# Reading a nanobody interface on a DUF1871 protein

The target is a DUF1871 domain-containing protein from Devosia: MTLNLRRVEQALWKDWDPIGVHAMGGPRDEYDSYAPTVLRMLLAGTTEEELVTHLHAIETEQMGLDGARPYRAARALLRLALERGDGPTRSRV

The starting binder is a nanobody (VHH) of 114 residues: QVQLQESGGGLVQAGGSLRLSCAASGSISSDAIMGWYRQAPGKQREFVAISYGGESEYAGSVKGRFTISRDNAKNTVYLQMNSLEPEDTAVYYCNVNTRRGEYWGQGTQVTVSA

Predicted complex (target, then binder):
């Protein structure tokens, strides 16, 4: 299992989707601009609460939303970090 | 496809310094994240440092003692390790994270004697 930008993009689309673009069949790249920062947080061992705070700030400050804090999305993203391989003996190209 | 070659590990006395290097083969875009992780015997691999877009992040246990740097022209990331302590003893792994994949080096042993 690799943790990379594409996997984060897919998880933001599928598991975060705060404005409902995935649910309505909209563009798959809608949330791609948010992925690089989330990836860096995951690579650096972010906590659930830090990630929730980050995603929620995007929702309120950039999207104008006023909903619940996105714990389900944060947990889905953290699972990507948990699914990382054990290191170099598993990560062959 | 990316291959990573690490160097610079070894044995050093507490208080000493080492500089690790990791050269990546192939083309690495400037938005790739390059970094270092370490694994001590019997412990899980832990984050040490990453470099991205001219910025750096560090584990709390190494902040102020270690410095990550990057030479994009050479596709190389460095870890300057100062004020080394016996708890820094581990195999250190280079990591490159790109849009298409994540790549690991083979590891270089760092041993810090009291």
């Amino acid at each position: 299992m690799t943790l990379n930008l594409r996997r984060v993009e897919q998880a933001l689309w599928k598991d975060w989707d705060p404005i409902g673009v995935h649910a309505m069949g909209g563009p798959r790249d809608e949330y791609d601009s948010y992925a690089p920062t989330v990836l860096r947080m995951l690579l650096a061992g972010t906590t659930e609460e830090e990630l929730v705070t980050h995603l929620h700030a995007i929702e309120t400050e950039q999207m104008g939303l006023d909903g619940a804090r996105p714990y389900r999305a944060a947990r889905a993203l953290l699972r990507l970090a948990l699914e990382r391989g054990d290191g170099p003996t598993r990560s062959r190209v | 496809q990316v291959q990573l070659q690490e160097s610079g590990g070894g044995l050093v006395q507490a208080g000493g310094s080492l500089r690790l290097s990791c050269a990546a083969s192939g083309s690495i875009s400037s938005d790739a994240i390059m970094g270092w992780y370490r694994q001590a015997p019997g412990k899980q691999r832990e984050f040490v440092a990453i470099s991205y877009g001219g910025e750096s992040e560090y584990a709390g246990s190494v902040k102020g003692r270690f410095t990550i740097s990057r030479d994009n022209a050479k596709n190389t990331v460095y870890l300057q390790m100062n004020s080394l302590e016996p708890e820094d003893t581990a195999v250190y792994y280079c990591n490159v994270n790109t849009r298409r994949g994540e790549y690991w080096g083979q590891g270089t042993q760092v041993t810090v004697s009291a």

Residues are numbered sequentially along each chain, not by an antibody scheme. Every structure and binding outcome here is a prediction, with no laboratory measurement behind it.

The site on the target combines a hydrophobic helical patch (L39, L43 and A44, beside R40), an N-terminal stretch from L3 to E9, and the region around R84. The binder's I33, F47, I50 and Y52 cover the patch and its neighboring arginine. CDR3 runs along the N-terminal stretch, and framework residues Y37 and W104 lie against target R84. Each candidate is made from the current lead, the best design so far, and compared with it.

## CDR3 and CDR1 around the target's leucines

Q: What does the charge reversal E102R in CDR3 do?

A: Predicted binding is much weaker. E102 forms a salt bridge with target R84 and a hydrogen bond to the backbone of target L3, whereas the arginine variant cannot be placed reliably on the target. The likely cause is that attraction to R84 turns into repulsion.

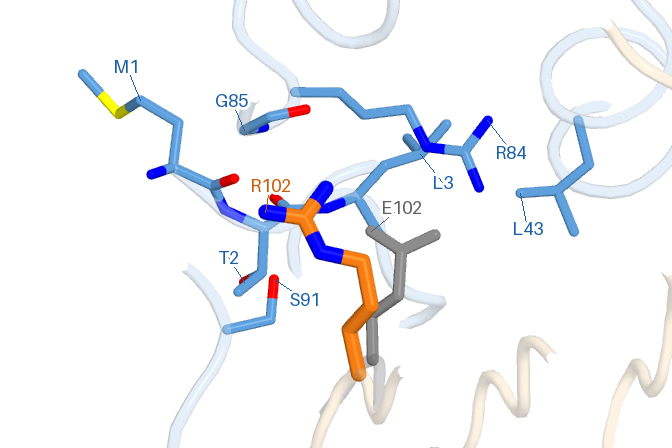
E102R laid onto the earlier pose near target L3 and R84, with the old side chain gray, the new one orange and target residues blue. Here and below, any dashes link polar atoms that lie close in one sampled model; some don't hold up in repeat predictions, and the text doesn't count them.

Q: How does N97L, a polar-to-hydrophobic swap in CDR3, fare?

A: It is expected to be a much weaker binder. N97 rests against target L43 and hydrogen-bonds to the backbone of target L3. Leucine might suit the first contact but cannot make the second, which may be why no dependable complex emerges.

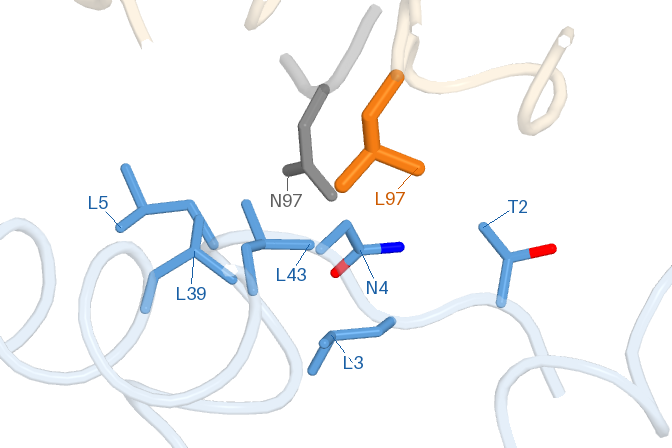
N97L beside target L3, L39 and L43.

Q: What follows from I33S, which puts a small polar residue in CDR1?

A: Predicted binding becomes far weaker. I33 nestles against target L39 and L43, and with serine the binding geometry is uncertain. Serine probably leaves these leucines poorly covered.

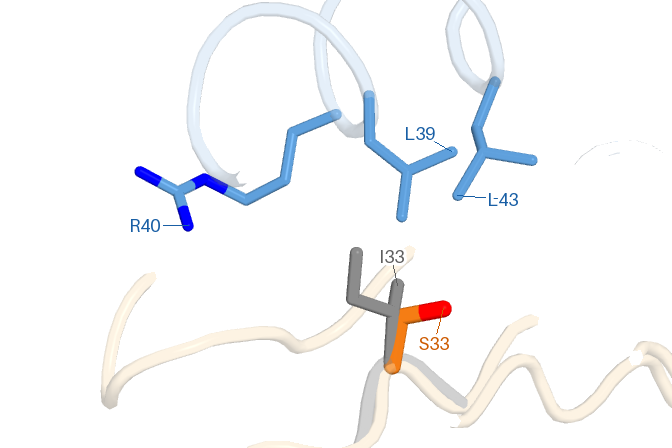
I33S laid onto the earlier pose, with target L39, R40 and L43.

Q: What about N97D, which keeps the shape of this CDR3 residue and adds a charge?

A: This candidate is predicted to bind much more weakly, and its placement is unresolved. Asparagine can donate a hydrogen bond to the backbone of target L3, while aspartate normally only accepts them. A charge beside target L43 may add a further cost.

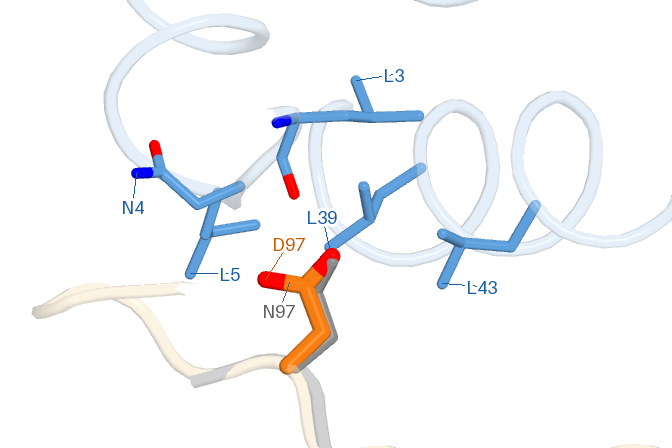
N97D overlaid on the earlier pose near target L3, N4 and L43.

Q: And N97E, with a longer acid at the same position?

A: Predicted binding is again far weaker, with no trustworthy pose. Extra reach does not appear to replace asparagine's contacts with target L3 and L43. Leucine, aspartate and glutamate all lack a side-chain hydrogen-bond donor, a plausible common explanation.

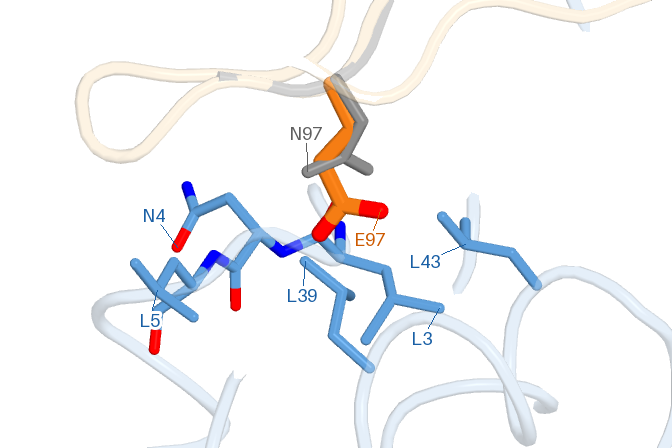
N97E overlaid on the earlier pose near target L3, L5 and L43.

Q: How does CDR3 respond to a proline, in G101P?

A: The result is expected to be a far weaker binder. G101 only grazes target N4 and the variant has no settled position, so contacts do not explain the loss. Proline may forbid a backbone shape that the loop needs.

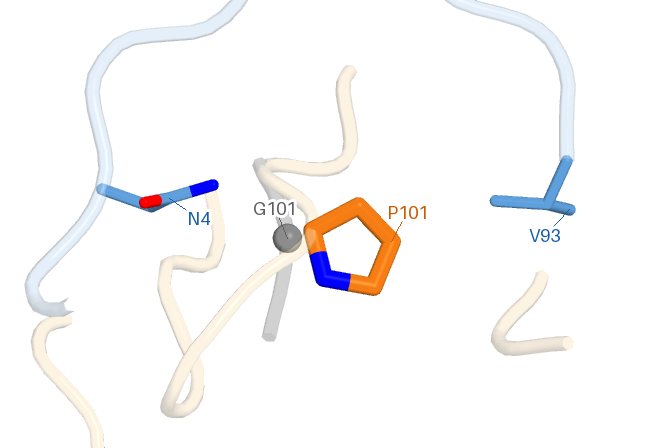
G101P laid onto the earlier pose, with target N4 and V93.

Q: What happens with I33L, which exchanges one isomer for another in CDR1?

A: Computed binding is much weaker. Isoleucine fits against target L39 and L43, but leucine yields no reliable arrangement. Taken with I33S, this suggests that the spot depends on isoleucine's branching and shape as well as its hydrophobicity.

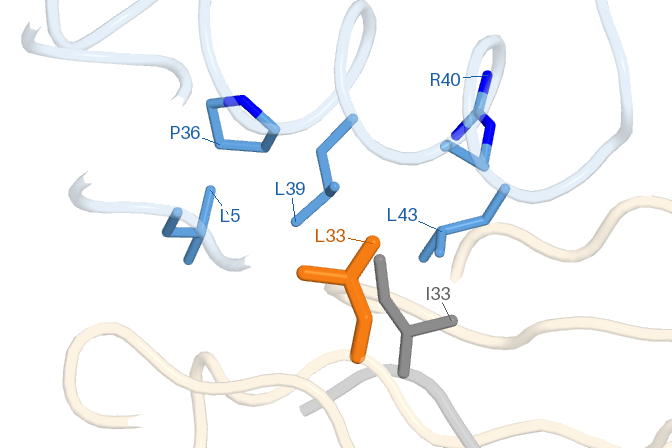
I33L facing target L39, R40 and L43.

## CDR3 between target R84 and R6

Q: What is the effect of N95E, an acid at the base of CDR3?

A: Predicted binding is weaker. N95 has only marginal contact with target R84. Glutamate could in principle pair with that arginine, but the model finds no convincing complex, perhaps because the longer, charged side chain fits poorly.

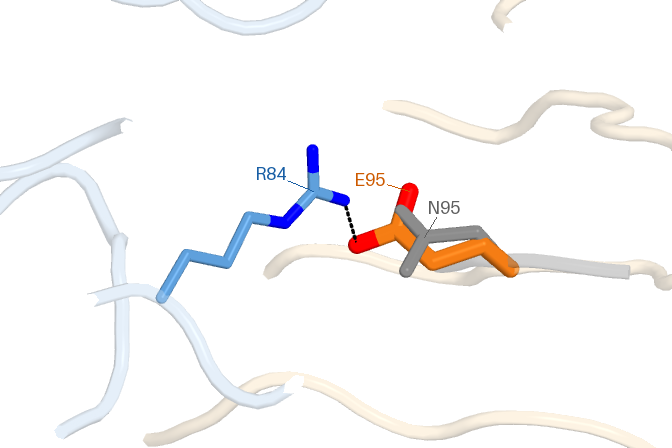
N95E next to target R84.

Q: What does R100D, a charge reversal in the middle of CDR3, bring?

A: Predicted binding is much stronger, and this candidate replaces the starting design as the current lead. R100 merely brushes target N4, whereas D100 forms a salt bridge with target R6. The gain plausibly comes from giving a nearly idle position a charge that complements its neighbor on the target.

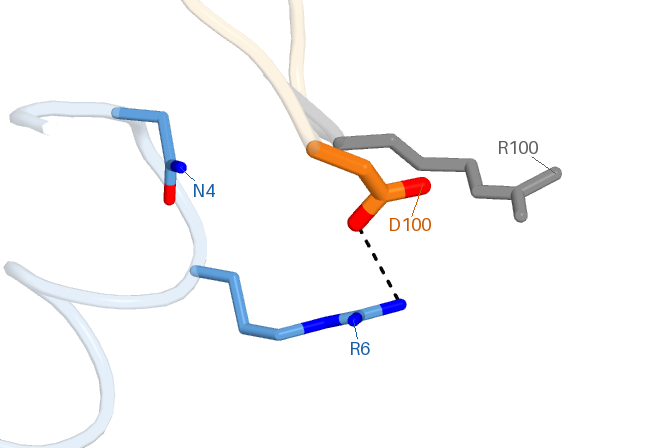
R100D with target N4 and R6.

Q: With D100 in place, how does the positive charge of N95K fare?

A: It is expected to make a much weaker binder. Asparagine's light touch on target R84 gives way to an uncertain pose. Lysine may repel R84, but since glutamate also loses here, size or hydrogen bonding probably matters beyond the sign of the charge.

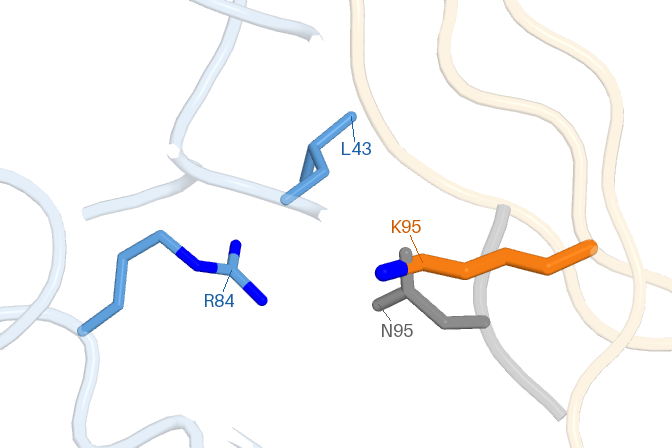
N95K near target L43 and R84.

Q: What happens when E102D shortens a CDR3 acid by one carbon?

A: Predicted binding is stronger, and the current lead becomes R100D/E102D. D102 keeps the salt bridge to target R84 and now also lies against it, though the hydrogen bond to the backbone of target L3 is gone. Nearby, binder N95 gains a hydrogen bond to R84, while binder Y37 loses its packing there. The shorter acid seems to organize a better polar network around this arginine.

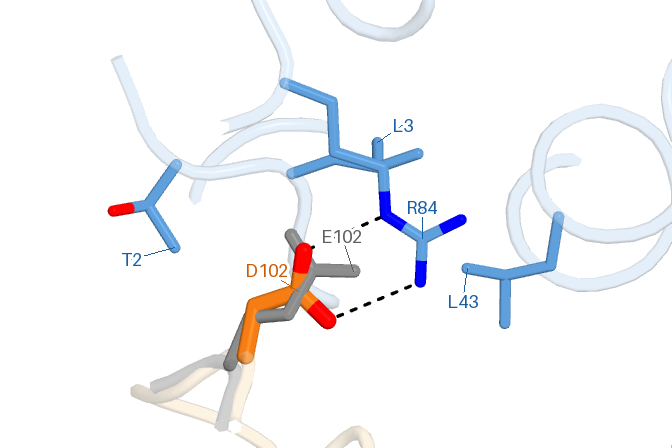
E102D among target L3, L43 and R84.

## CDR2 and CDR3 along the target's helices

Q: Does anything change when E57N removes a charge from CDR2?

A: Predicted binding is about the same, so the swap is not kept. E57 skims target R40 and A44, and N57 skims only A44. The position appears too peripheral for this difference to count.

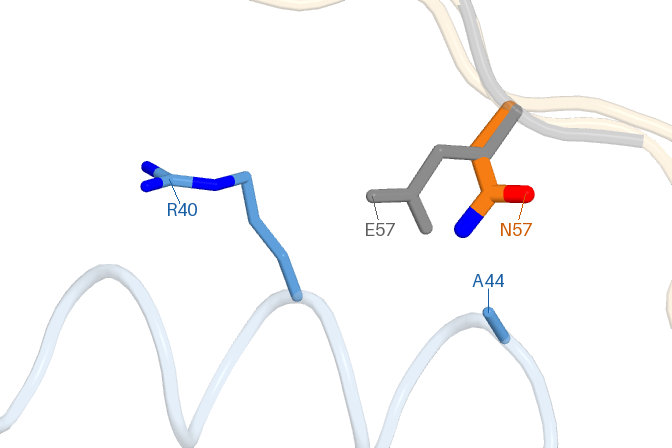
E57N with target R40 and A44.

Q: What comes of R99Y, which places an aromatic ring in CDR3?

A: This candidate is expected to be a stronger binder, making R99Y/R100D/E102D the current lead. Both residues form backbone-to-backbone hydrogen bonds with target L5 and R6. Tyrosine trades arginine's salt bridge to target E9 for a hydrogen bond and packs against L5, R6 and E9.

Elsewhere, binder Y52 gains a hydrogen bond to target R40, and binder W104 reaches target P88. Binder D100 now leans on target R6 but loses its salt bridge. The broader fit apparently outweighs the lost ion pairs.

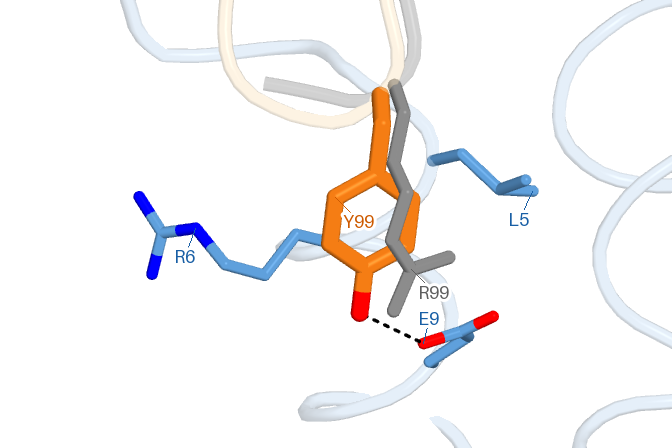
R99Y alongside target L5, R6 and E9.

## Around the target's arginines

Q: How does Y52D, from aromatic to acidic in CDR2, turn out?

A: Modelled binding is weaker. Y52 both packs against target R40 and hydrogen-bonds to it, while D52 offers only a salt bridge. An ion pair must compete with water, and here it is probably worth less than the ring's combined contacts.

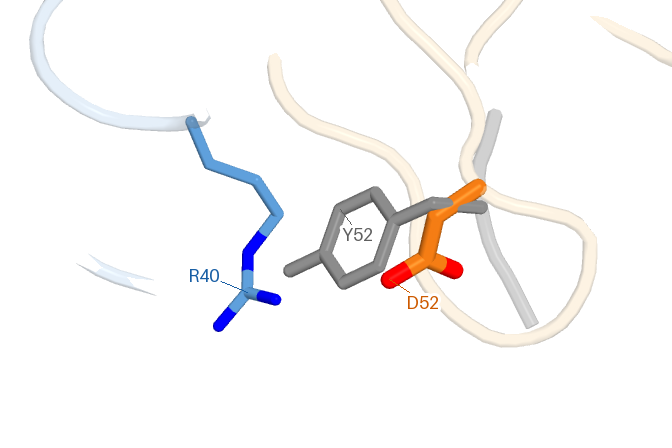
Y52D beside target R40.

Q: What does N95V do, with a compact hydrophobic side chain at the base of CDR3?

A: Predicted binding is far weaker. In the current lead N95 hydrogen-bonds to target R84, which valine's side chain cannot do, and the variant cannot be positioned with confidence. With an acid, a base and a hydrophobe all losing, a small neutral amide seems the best fit.

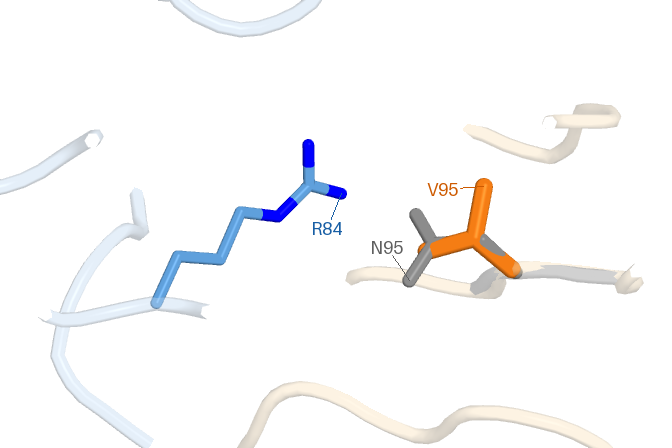
N95V laid onto the earlier pose, with target R84.

Q: What about I50E, which brings a charge to a hydrophobic CDR2 position?

A: A much weaker binder is expected. I50 sits against target R40, and glutamate leaves the binding mode undefined. Arginine has a hydrocarbon stem as well as a charged tip, so nonpolar packing may be what this spot requires.

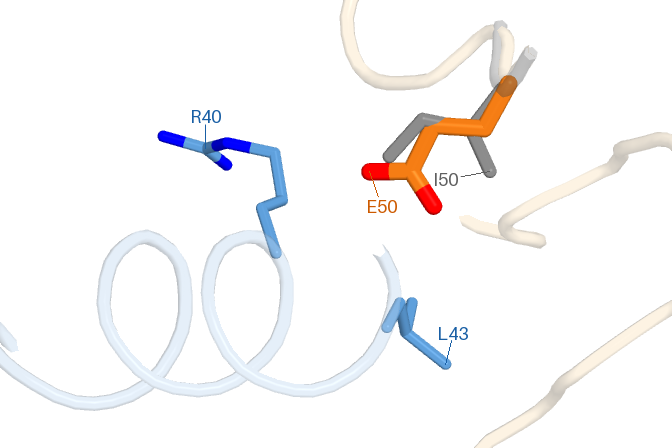
I50E overlaid on the earlier pose near target R40 and L43.

Q: How does D102I, from acidic to hydrophobic in CDR3, compare?

A: Its predicted binding is much weaker, and no clear pose is found. D102 supplies both packing and a salt bridge at target R84, and isoleucine could at most supply the packing. Together with E102R and E102D, this points to a need for negative charge.

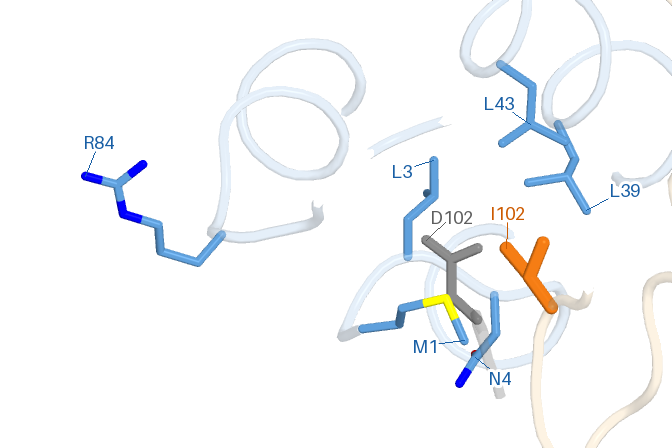
D102I with target L3, L43 and R84.

Q: What happens when D100R restores the starting residue in today's CDR3 loop?

A: Predicted binding is weaker, so D100 stays. Either residue makes a backbone hydrogen bond to target N4 and packs against target R6, but arginine brings a like charge close to R6. Binder Y52 also loses its hydrogen bond to target R40. Even without its salt bridge, aspartate probably helps by avoiding repulsion.

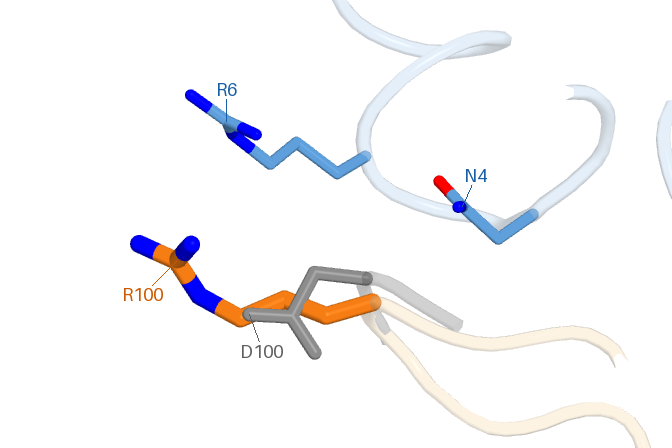
D100R next to target N4 and R6.

## The whole interface

The best design overall is R99Y/R100D/E102D. It is expected to be a much stronger binder than the starting nanobody, and its interface is modelled with confidence.

Its sequence is: QVQLQESGGGLVQAGGSLRLSCAASGSISSDAIMGWYRQAPGKQREFVAISYGGESEYAGSVKGRFTISRDNAKNTVYLQMNSLEPEDTAVYYCNVNTYDGDYWGQGTQVTVSA

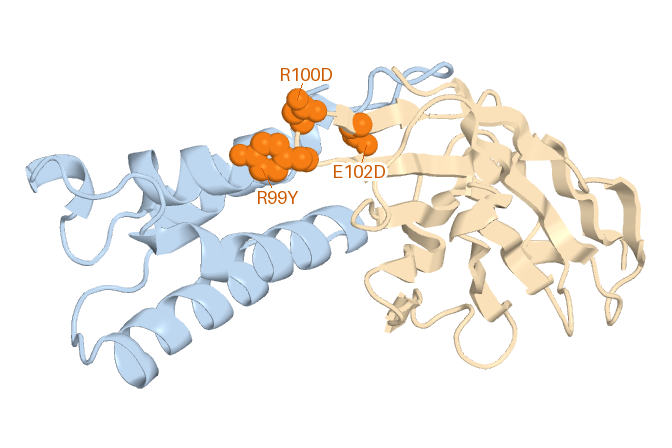
The final complex, with the target pale blue, the binder pale orange and the side chains of R99Y/R100D/E102D as orange spheres.

Around target R84, the predictions favor an acid at binder position 102, preferably aspartate, with asparagine at 95 as a hydrogen-bond partner. Along the target's N-terminal stretch, they favor asparagine at 97 for the backbone of L3, tyrosine at 99 to cover L5, R6 and E9, and aspartate over arginine at 100, beside R6.

On the helical patch, they favor isoleucine at binder position 33 against target L39 and L43, with isoleucine at 50 and tyrosine at 52 against target R40. The binder's framework contributes too, although no swap tests it: Y37 hydrogen-bonds to target L43 and R84, F47 covers target A44, Y93 hydrogen-bonds to target T89, and W104 lies on target R84, G87 and P88.

The predictions argue against positive charge at binder positions 95, 100 or 102, proline at 101, and even close substitutes for I33 or N97. Nor does every target arginine call for an acid: at binder positions 50, 52 and 95, the existing packing or neutral hydrogen bond gives stronger predicted binding than a negative charge.